An exposed strand edge offers a binder a row of backbone hydrogen bonds, but those bonds say little about which side chains belong beside them. The site on this SprT-like domain-containing protein from Halobacteria places such an edge among aromatic rings, clustered histidines and loops of both charges. A minibinder of 77 residues has to accommodate them all at once.

The target sequence is: MSRTELAETAERYACEVQETYQNSPIADVELARVDWKVSPQLCRAGAYCETLLDDPPEHTIVLSYPGYRSWGWDRVKGIIRHELVHVVINEEYEDGVTAHGPEFQDVAESVDAPIRGEDPVPYRYQLYCSYCGAMIDGLYKASDRTQNPEEYQSPCCESSLTVETNSDWPGYATE

The starting binder is: MADPKPDDDYIEIDLPSGATFYFREDEDGRPELVRADGDATVLEAAADEDHATVEFEPGNRPYILSVELDFDRRVDQ

The predicted pose of the binder on its target:
Amino acid sequence: MSRTELAETAERYACEVQETYQNSPIADVELARVDWKVSPQLCRAGAYCETLLDDPPEHTIVLSYPGYRSWGWDRVKGIIRHELVHVVINEEYEDGVTAHGPEFQDVAESVDAPIRGEDPVPYRYQLYCSYCGAMIDGLYKASDRTQNPEEYQSPCCESSLTVETNSDWPGYATE
Amino acid sequence: MADPKPDDDYIEIDLPSGATFYFREDEDGRPELVRADGDATVLEAAADEDHATVEFEPGNRPYILSVELDFDRRVDQ
Repeated sequence: MSRTELAETAERYACEVQETYQNSPIADVELARVDWKVSPQLCRAGAYCETLLDDPPEHTIVLSYPGYRSWGWDRVKGIIRHELVHVVINEEYEDGVTAHGPEFQDVAESVDAPIRGEDPVPYRYQLYCSYCGAMIDGLYKASDRTQNPEEYQSPCCESSLTVETNSDWPGYATE
Repeated sequence: MADPKPDDDYIEIDLPSGATFYFREDEDGRPELVRADGDATVLEAAADEDHATVEFEPGNRPYILSVELDFDRRVDQ
């Protein structure tokens, strides 16, 4: 799916979640107050929820496009259910209520939402020791080490670094 | 002011509200908010395992960010 299609599909899926899990507190969420966005640059989270604490609150759920490209739609469905749990909790926000506490866990169980994160998005750049081949680091952005790896030393062998670039990196937007 | 180093030490979260938050992994593996850019006054930041919560105000209205950050590296791919 394109990014626009993913956002639209996520919104429709949220409606299906409410229909499927009618006994969950998620069924009481007003989805008109939830906005859906997709980020092509979000690599270190599967999604996030931003809540404006108006009366009533308004929410924006931002999904990772590189995550979708790496994990597929079935995994993103779990992420959507997880983010809807944040919506419920944030509407009940009070001092001392934290994410992933007992209230979060109860709501997550009610919609079969995963509580913990996804497999990492594959790295765009991987740095290796030129002598022994050990992986030194993984990066999503170009840096001096990825551009001039031979000017740096590995911690294992004090040897220069090499870099592998993932030309099929899932975060690249297709034209 | 606090310029990032040449390597990729921070996780950057850009928000629809216009704020940008930068996190690093603390010694216990939890997210630590280290920088906020944009019209955002941080009121409270908390973390538990991989989850960060930031309460902040752009202008007059408070926001909550809820995010699970992945500092984990897959070494056996």

Every structure and binding outcome here is a computed prediction, with no experiment behind it.

At the start, binder residues 62 to 66 pair with the backbone of target C49, T51 and L53, while the binder's first and sixth strands gather around target Y48. A script chooses mutations and applies them to the baseline, the best design so far.

## Design 1: E68->R

Binder E68, on the sixth strand, hydrogen-bonds to target H82, H86 and H100, close to the like charge of target E83. Compared with the baseline, the E68->R variant is predicted to bind about equally, and it is not kept. The arginine reaches instead to target R116 and the backbone of I115, while binder H51 picks up target H82. These contacts may offset the lost ones.

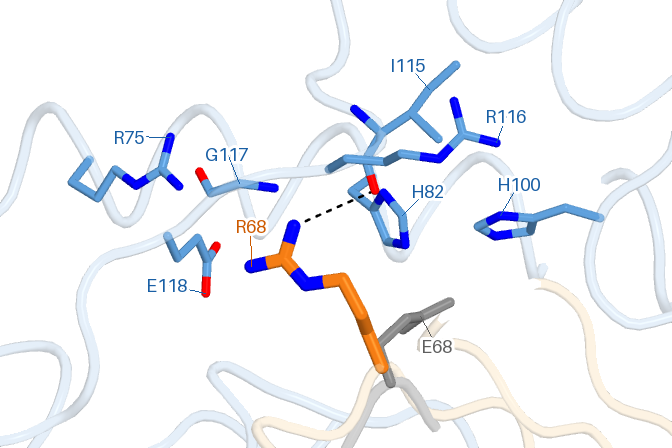
E68->R is shown with the old side chain gray, the new one orange, and target residues including H82, H100, I115 and R116 blue. Throughout, dashed lines are the polar contacts of just the one model drawn; some don't hold up in repeat predictions, and the text doesn't count them.

## Design 2: D50->E, E55->D, V67->P, R73->L

Binder D50 grazes target H100, and E55 hydrogen-bonds to target Y93. Binder V67 and R73 rest against target Y48 and Y123, respectively. Modelled binding falls far below the baseline. No reliable pose emerges. Proline may disrupt the sixth strand, but its effect cannot be separated from the other three.

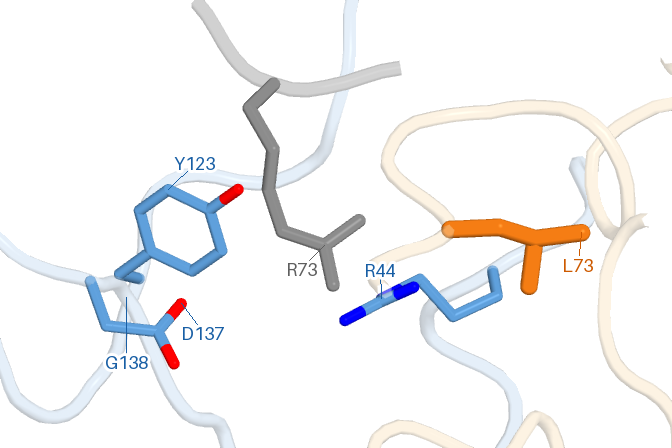
R73->L is laid onto the earlier design's pose beside target R44, Y123, D137 and G138.

## Design 3: L69->Y

Binder L69, just past the sixth strand, only brushes target R44 and A45. Predicted binding with L69->Y worsens sharply. The complex cannot be modelled with confidence, so contacts offer no explanation; perhaps the loop has no room for the larger ring.

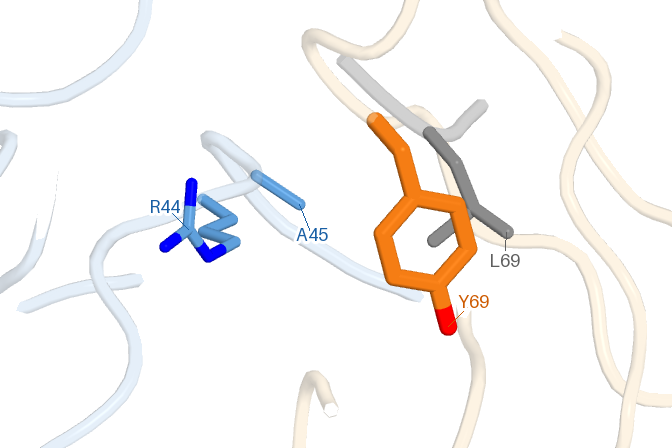
L69->Y is shown near target R44 and A45.

## Design 4: E49->Q

Binder loop residue E49 forms a salt bridge with target R116. Set against the baseline, the variant's computed binding is equivalent, and glutamate stays. Glutamine makes no lasting target contact, which suggests that the bridge contributes little, as is common for ion pairs open to water.

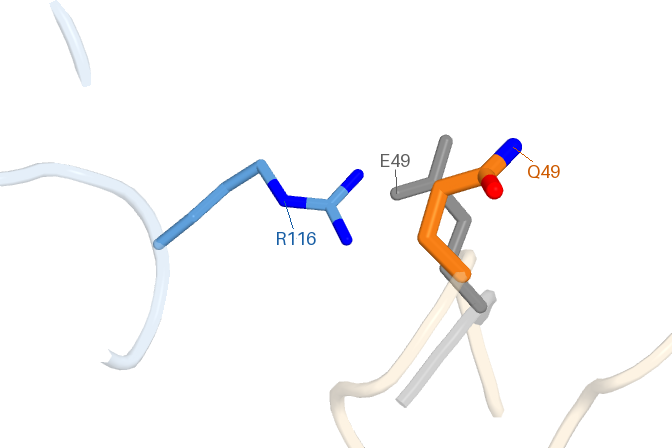
E49->Q is shown beside target R116.

## Design 5: D8->T, I11->Q, E68->N, D70->N

Binder D8 contacts target L139 and Y140, I11 and D70 engage target R44, and E68 meets the three target histidines. The variant is predicted to underperform the baseline. Q11 and N70 find new hydrogen bonds to the target backbone, but T8 loses its hold and N68 retains only target H82. The new bonds apparently do not repay the losses, although no single mutation can be blamed.

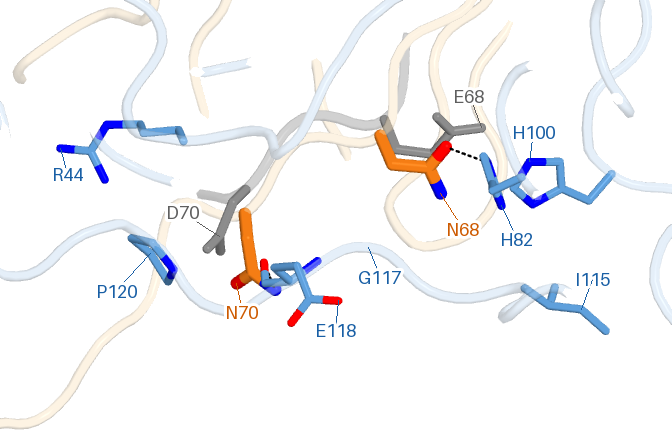
E68->N and D70->N are shown with target R44, H82, H100, E118 and P120.

## Design 6: E49->P

Proline replaces binder E49, the partner of target R116. Expected binding with E49->P worsens. The salt bridge disappears, and binder E44 and A46 settle against target V97. Since glutamine gives up the same bridge without penalty, the likelier cause is the constraint proline places on the loop.

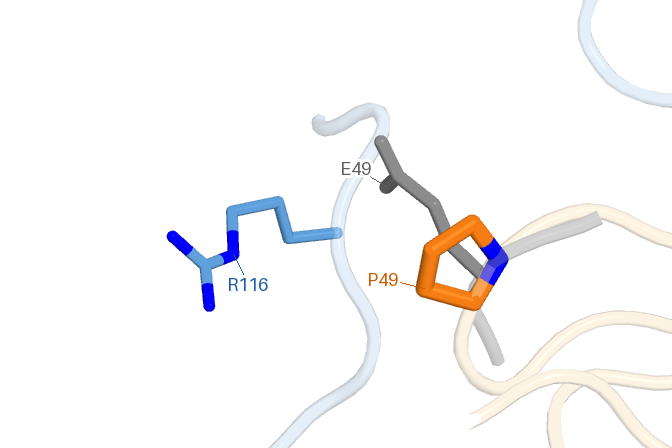
E49->P is shown beside target R116.

## Design 7: P62->R

Binder P62, just before the sixth strand, lies against target L53 and shares a backbone hydrogen bond with it. Weighed against the baseline, the variant is predicted to bind better, and it becomes the new baseline. Arginine preserves both contacts and adds a salt bridge to target D95; elsewhere, the backbone of binder D72 gains a bond to target R44. A long cationic side chain plausibly suits this acidic target loop.

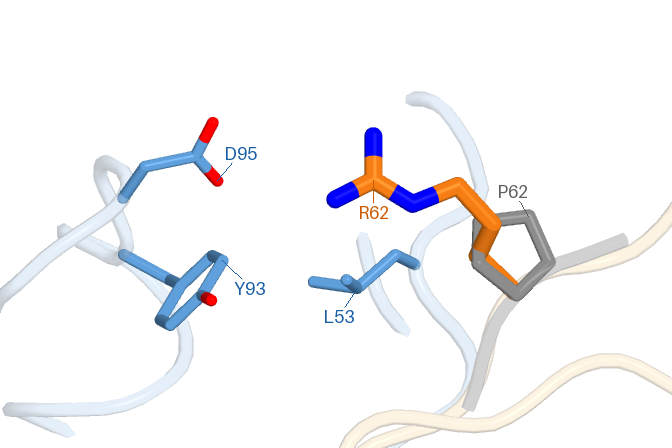
P62->R is shown with target L53, Y93 and D95.

## Design 8: D8->T, E12->Q, D14->R, R74->T

In this baseline, binder D8 and E12 form salt bridges with target R145 and K141. D14 bonds through its backbone to target Y48, and R74 skims target I136 and D137. The variant's computed binding underperforms the baseline. Both bridges vanish, while R14 keeps the backbone bond. Removing acids that face a basic patch is a reasonable explanation, though this design does not isolate it.

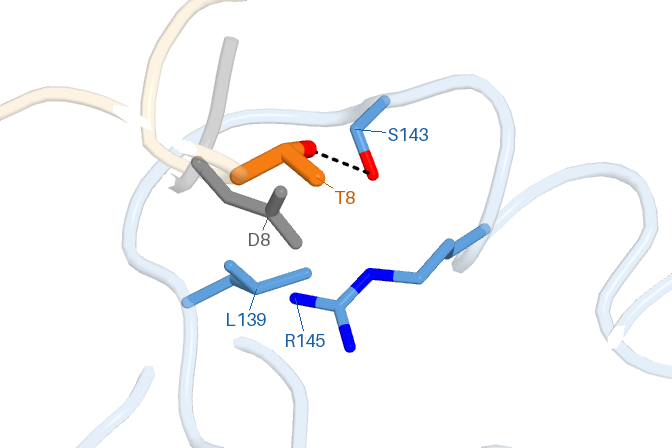
D8->T is shown with target L139, S143 and R145.

## Design 9: D8->A, S17->V, I64->L, F71->L

Binder D8 pairs with target R145, S17 hydrogen-bonds to target E50, I64 leans on target L53, and F71 grazes target R44. Predicted binding holds, and the baseline is unchanged. A8 gives up the salt bridge, but V17 lies against target E50 and L64 extends to target N90 and Y93. Added packing may compensate, so the bridge from position 8 does not appear indispensable.

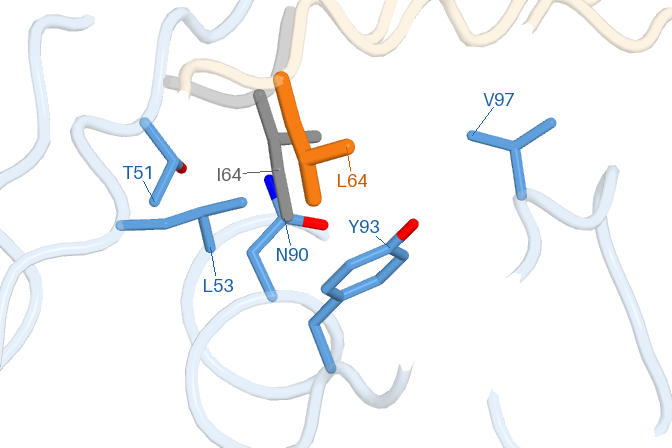
I64->L is shown with target T51, L53, N90 and Y93.

## Design 10: D8->Y, I13->Y, H51->T, Q77->I

Binder D8 contacts target L139 and R145, I13 meets target Y48, and H51 meets target H100; the terminal Q77 has no regular partner. Against the baseline, modelled binding is judged far worse. Y13 adds contacts with target L42 and A45, and T51 hydrogen-bonds to target H100, but Y8 scarcely reaches target R145. Binder D72 and R73 also release target R44. These losses may contribute, but they do not clearly explain so large a decline.

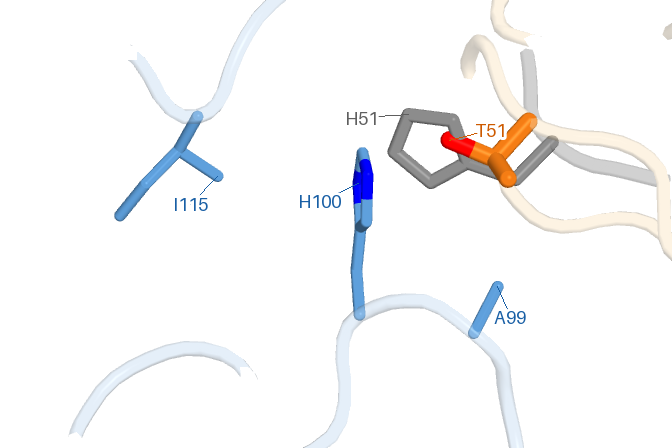
H51->T is shown with target A99, H100 and I115.

## Design 11: E49->P, E55->T, I64->T, R74->K

Binder E49 pairs with target R116 and I64 rests on target L53, while E55 and R74 make only glancing contacts. Predicted binding trails the baseline. T64 maintains strand pairing and packing, and P49 trades the salt bridge for a backbone hydrogen bond. The proline is the leading suspect, because it is also unfavorable alone.

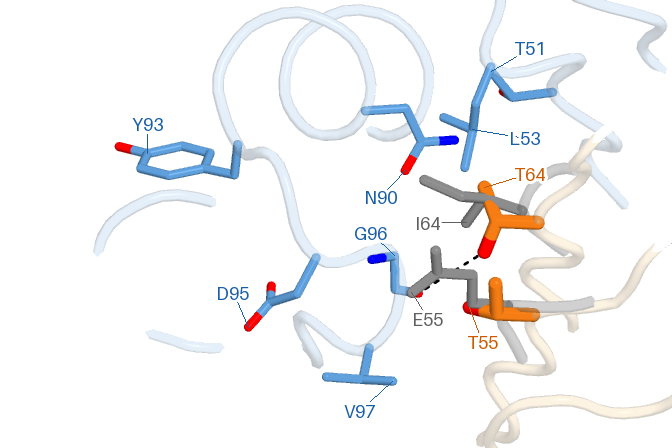
I64->T and E55->T are shown with target T51, L53, D95, G96 and V97.

## Design 12: D9->S, L15->V, I64->R, S66->T

Binder D9 has no stable target contact, and L15 lies against target Y48. I64 and S66 pair with the target strand, their side chains meeting target L53 and target H86 and N90, respectively. Computed binding improves, and all four mutations enter the baseline.

R64 keeps the old contacts and adds hydrogen bonds to target N90 and the backbone of E94. T66 stays on target H86 but gives up N90, and V15 touches both target Y48 and E50. Arginine can pack with its hydrocarbon stem while bonding through its tip, and valine and threonine favor strand conformations. Either effect could underlie the gain.

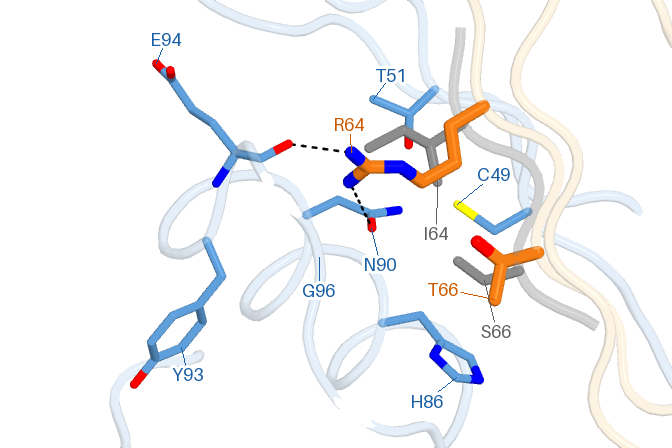
I64->R and S66->T are shown with target C49, T51, H86, N90 and E94.

## Design 13: D48->N, R62->M, D70->I, R73->Q

Binder D48 brushes target T98 and A99, and R62 now contacts target L53 without its bridge to D95. D70 bonds through its backbone to target R44, and R73 forms a salt bridge with target D137. Compared with the baseline, predicted binding is equivalent, and the mutations are not retained. M62 and I70 preserve the backbone bonds, and I70 adds packing against target R44, A45, W71 and P120. This may balance the loss of the bridge at Q73.

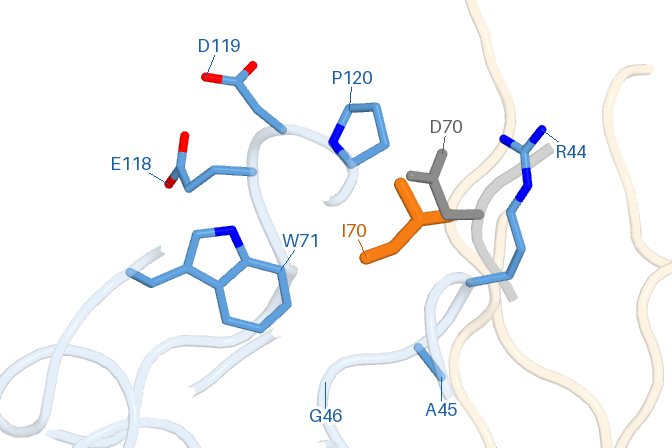
D70->I is shown with target R44, A45, W71 and P120.

## Design 14: D14->E

Binder D14, on the first strand, uses its backbone to hydrogen-bond with target Y48. The variant's modelled binding parallels the baseline, which stays in place. Glutamate keeps the same bond and charge, so the extra methylene probably has little to act on.

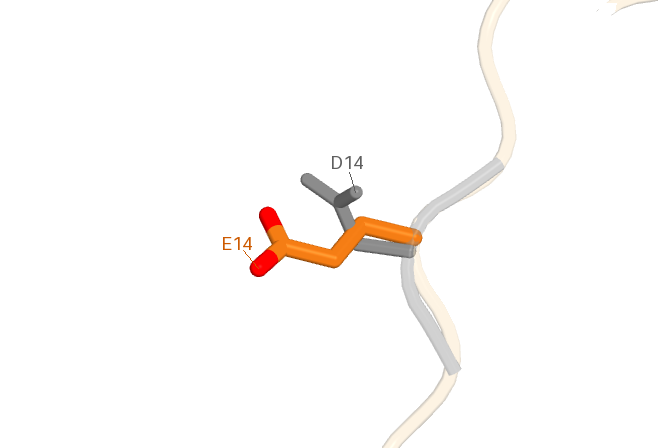
D14->E is shown with no target residue near enough to be drawn.

## Design 15: S17->K, R64->D, E68->L, D76->Y

Binder S17 hydrogen-bonds to target E50, R64 to target N90 and E94, and E68 to the target histidines; D76 has no steady partner. Expected binding worsens greatly. With no trustworthy pose, the cause is uncertain. Aspartate would bring negative charge toward an acidic target loop, and leucine offers the histidines no side-chain hydrogen bonds.

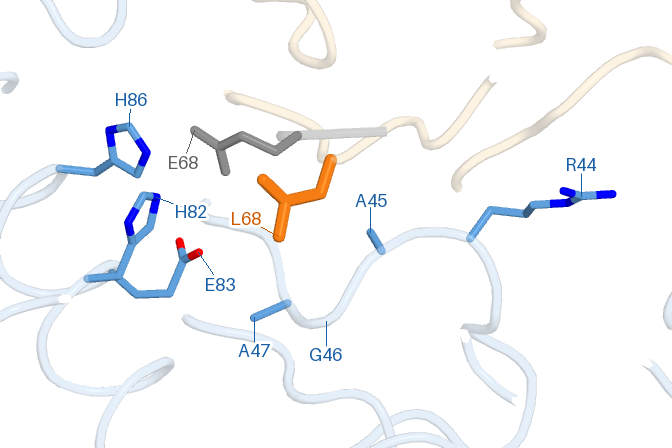
E68->L is laid onto the earlier design's pose near target R44, H82, E83 and H86.

## Design 16: D8->N, D14->L, S17->N, R74->V

Binder D8 engages target L139, S143 and R145, D14 bonds to target Y48, and S17 to target E50. R74 lightly touches target Y123 and M135. The variant is predicted to underperform the baseline by a wide margin. L14 keeps its backbone bond, but N8 disengages, N17 loses its hydrogen bonds, and binder V15 and P16 leave target E50. Loosening two patches together may account for the size of the drop.

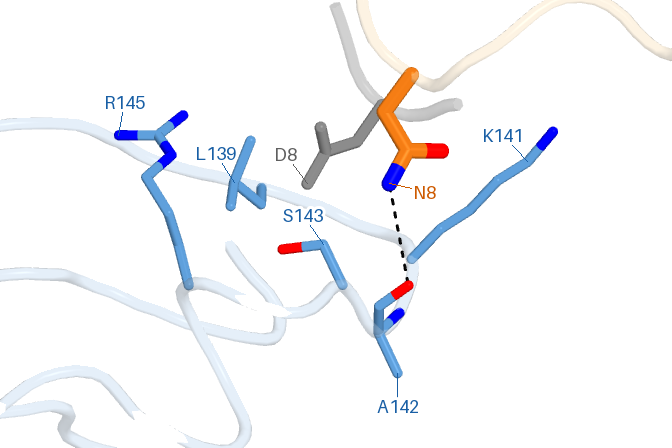
D8->N is shown with target L139, K141, S143 and R145.

## The resulting interface

The best overall is design 12, which carries D9->S, L15->V, P62->R, I64->R and S66->T. Its interface is modelled with confidence, and its predicted binding is far better than that of the starting binder.

Its sequence is: MADPKPDDSYIEIDVPSGATFYFREDEDGRPELVRADGDATVLEAAADEDHATVEFEPGNRRYRLTVELDFDRRVDQ

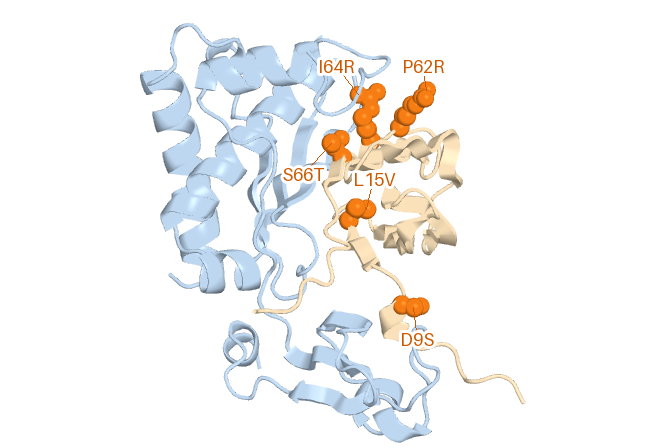
The whole final complex is shown with the target pale blue, the binder pale orange, and side chains that differ from the start as orange spheres.

The predictions favor a binder whose backbone at positions 62, 64 and 66 pairs with target L53, T51 and C49. Nonpolar side chains at binder positions 13, 15, 16, 65 and 67 surround target Y48, though none is varied alone. Along the paired edge, arginine at 62 is the one individually demonstrated predicted gain, with methionine tolerated in a later combination. Arginine at 64, which both packs and donates hydrogen bonds, is favored in the company of threonine at 66 and valine at 15.

Around this core, the predictions lean toward acids at binder positions 8 and 12, facing target R145 and K141, and a small residue at 17 that stays in contact with target E50. Position 68 accepts a long charged side chain, either glutamate at the target histidines or arginine reaching beyond them. The models disfavor proline at binder position 49 and tyrosine at 69. On the weaker evidence of combined mutations, they also argue against proline within the sixth strand, an acid at 64, leucine at 68, and giving up several polar contacts without replacing them.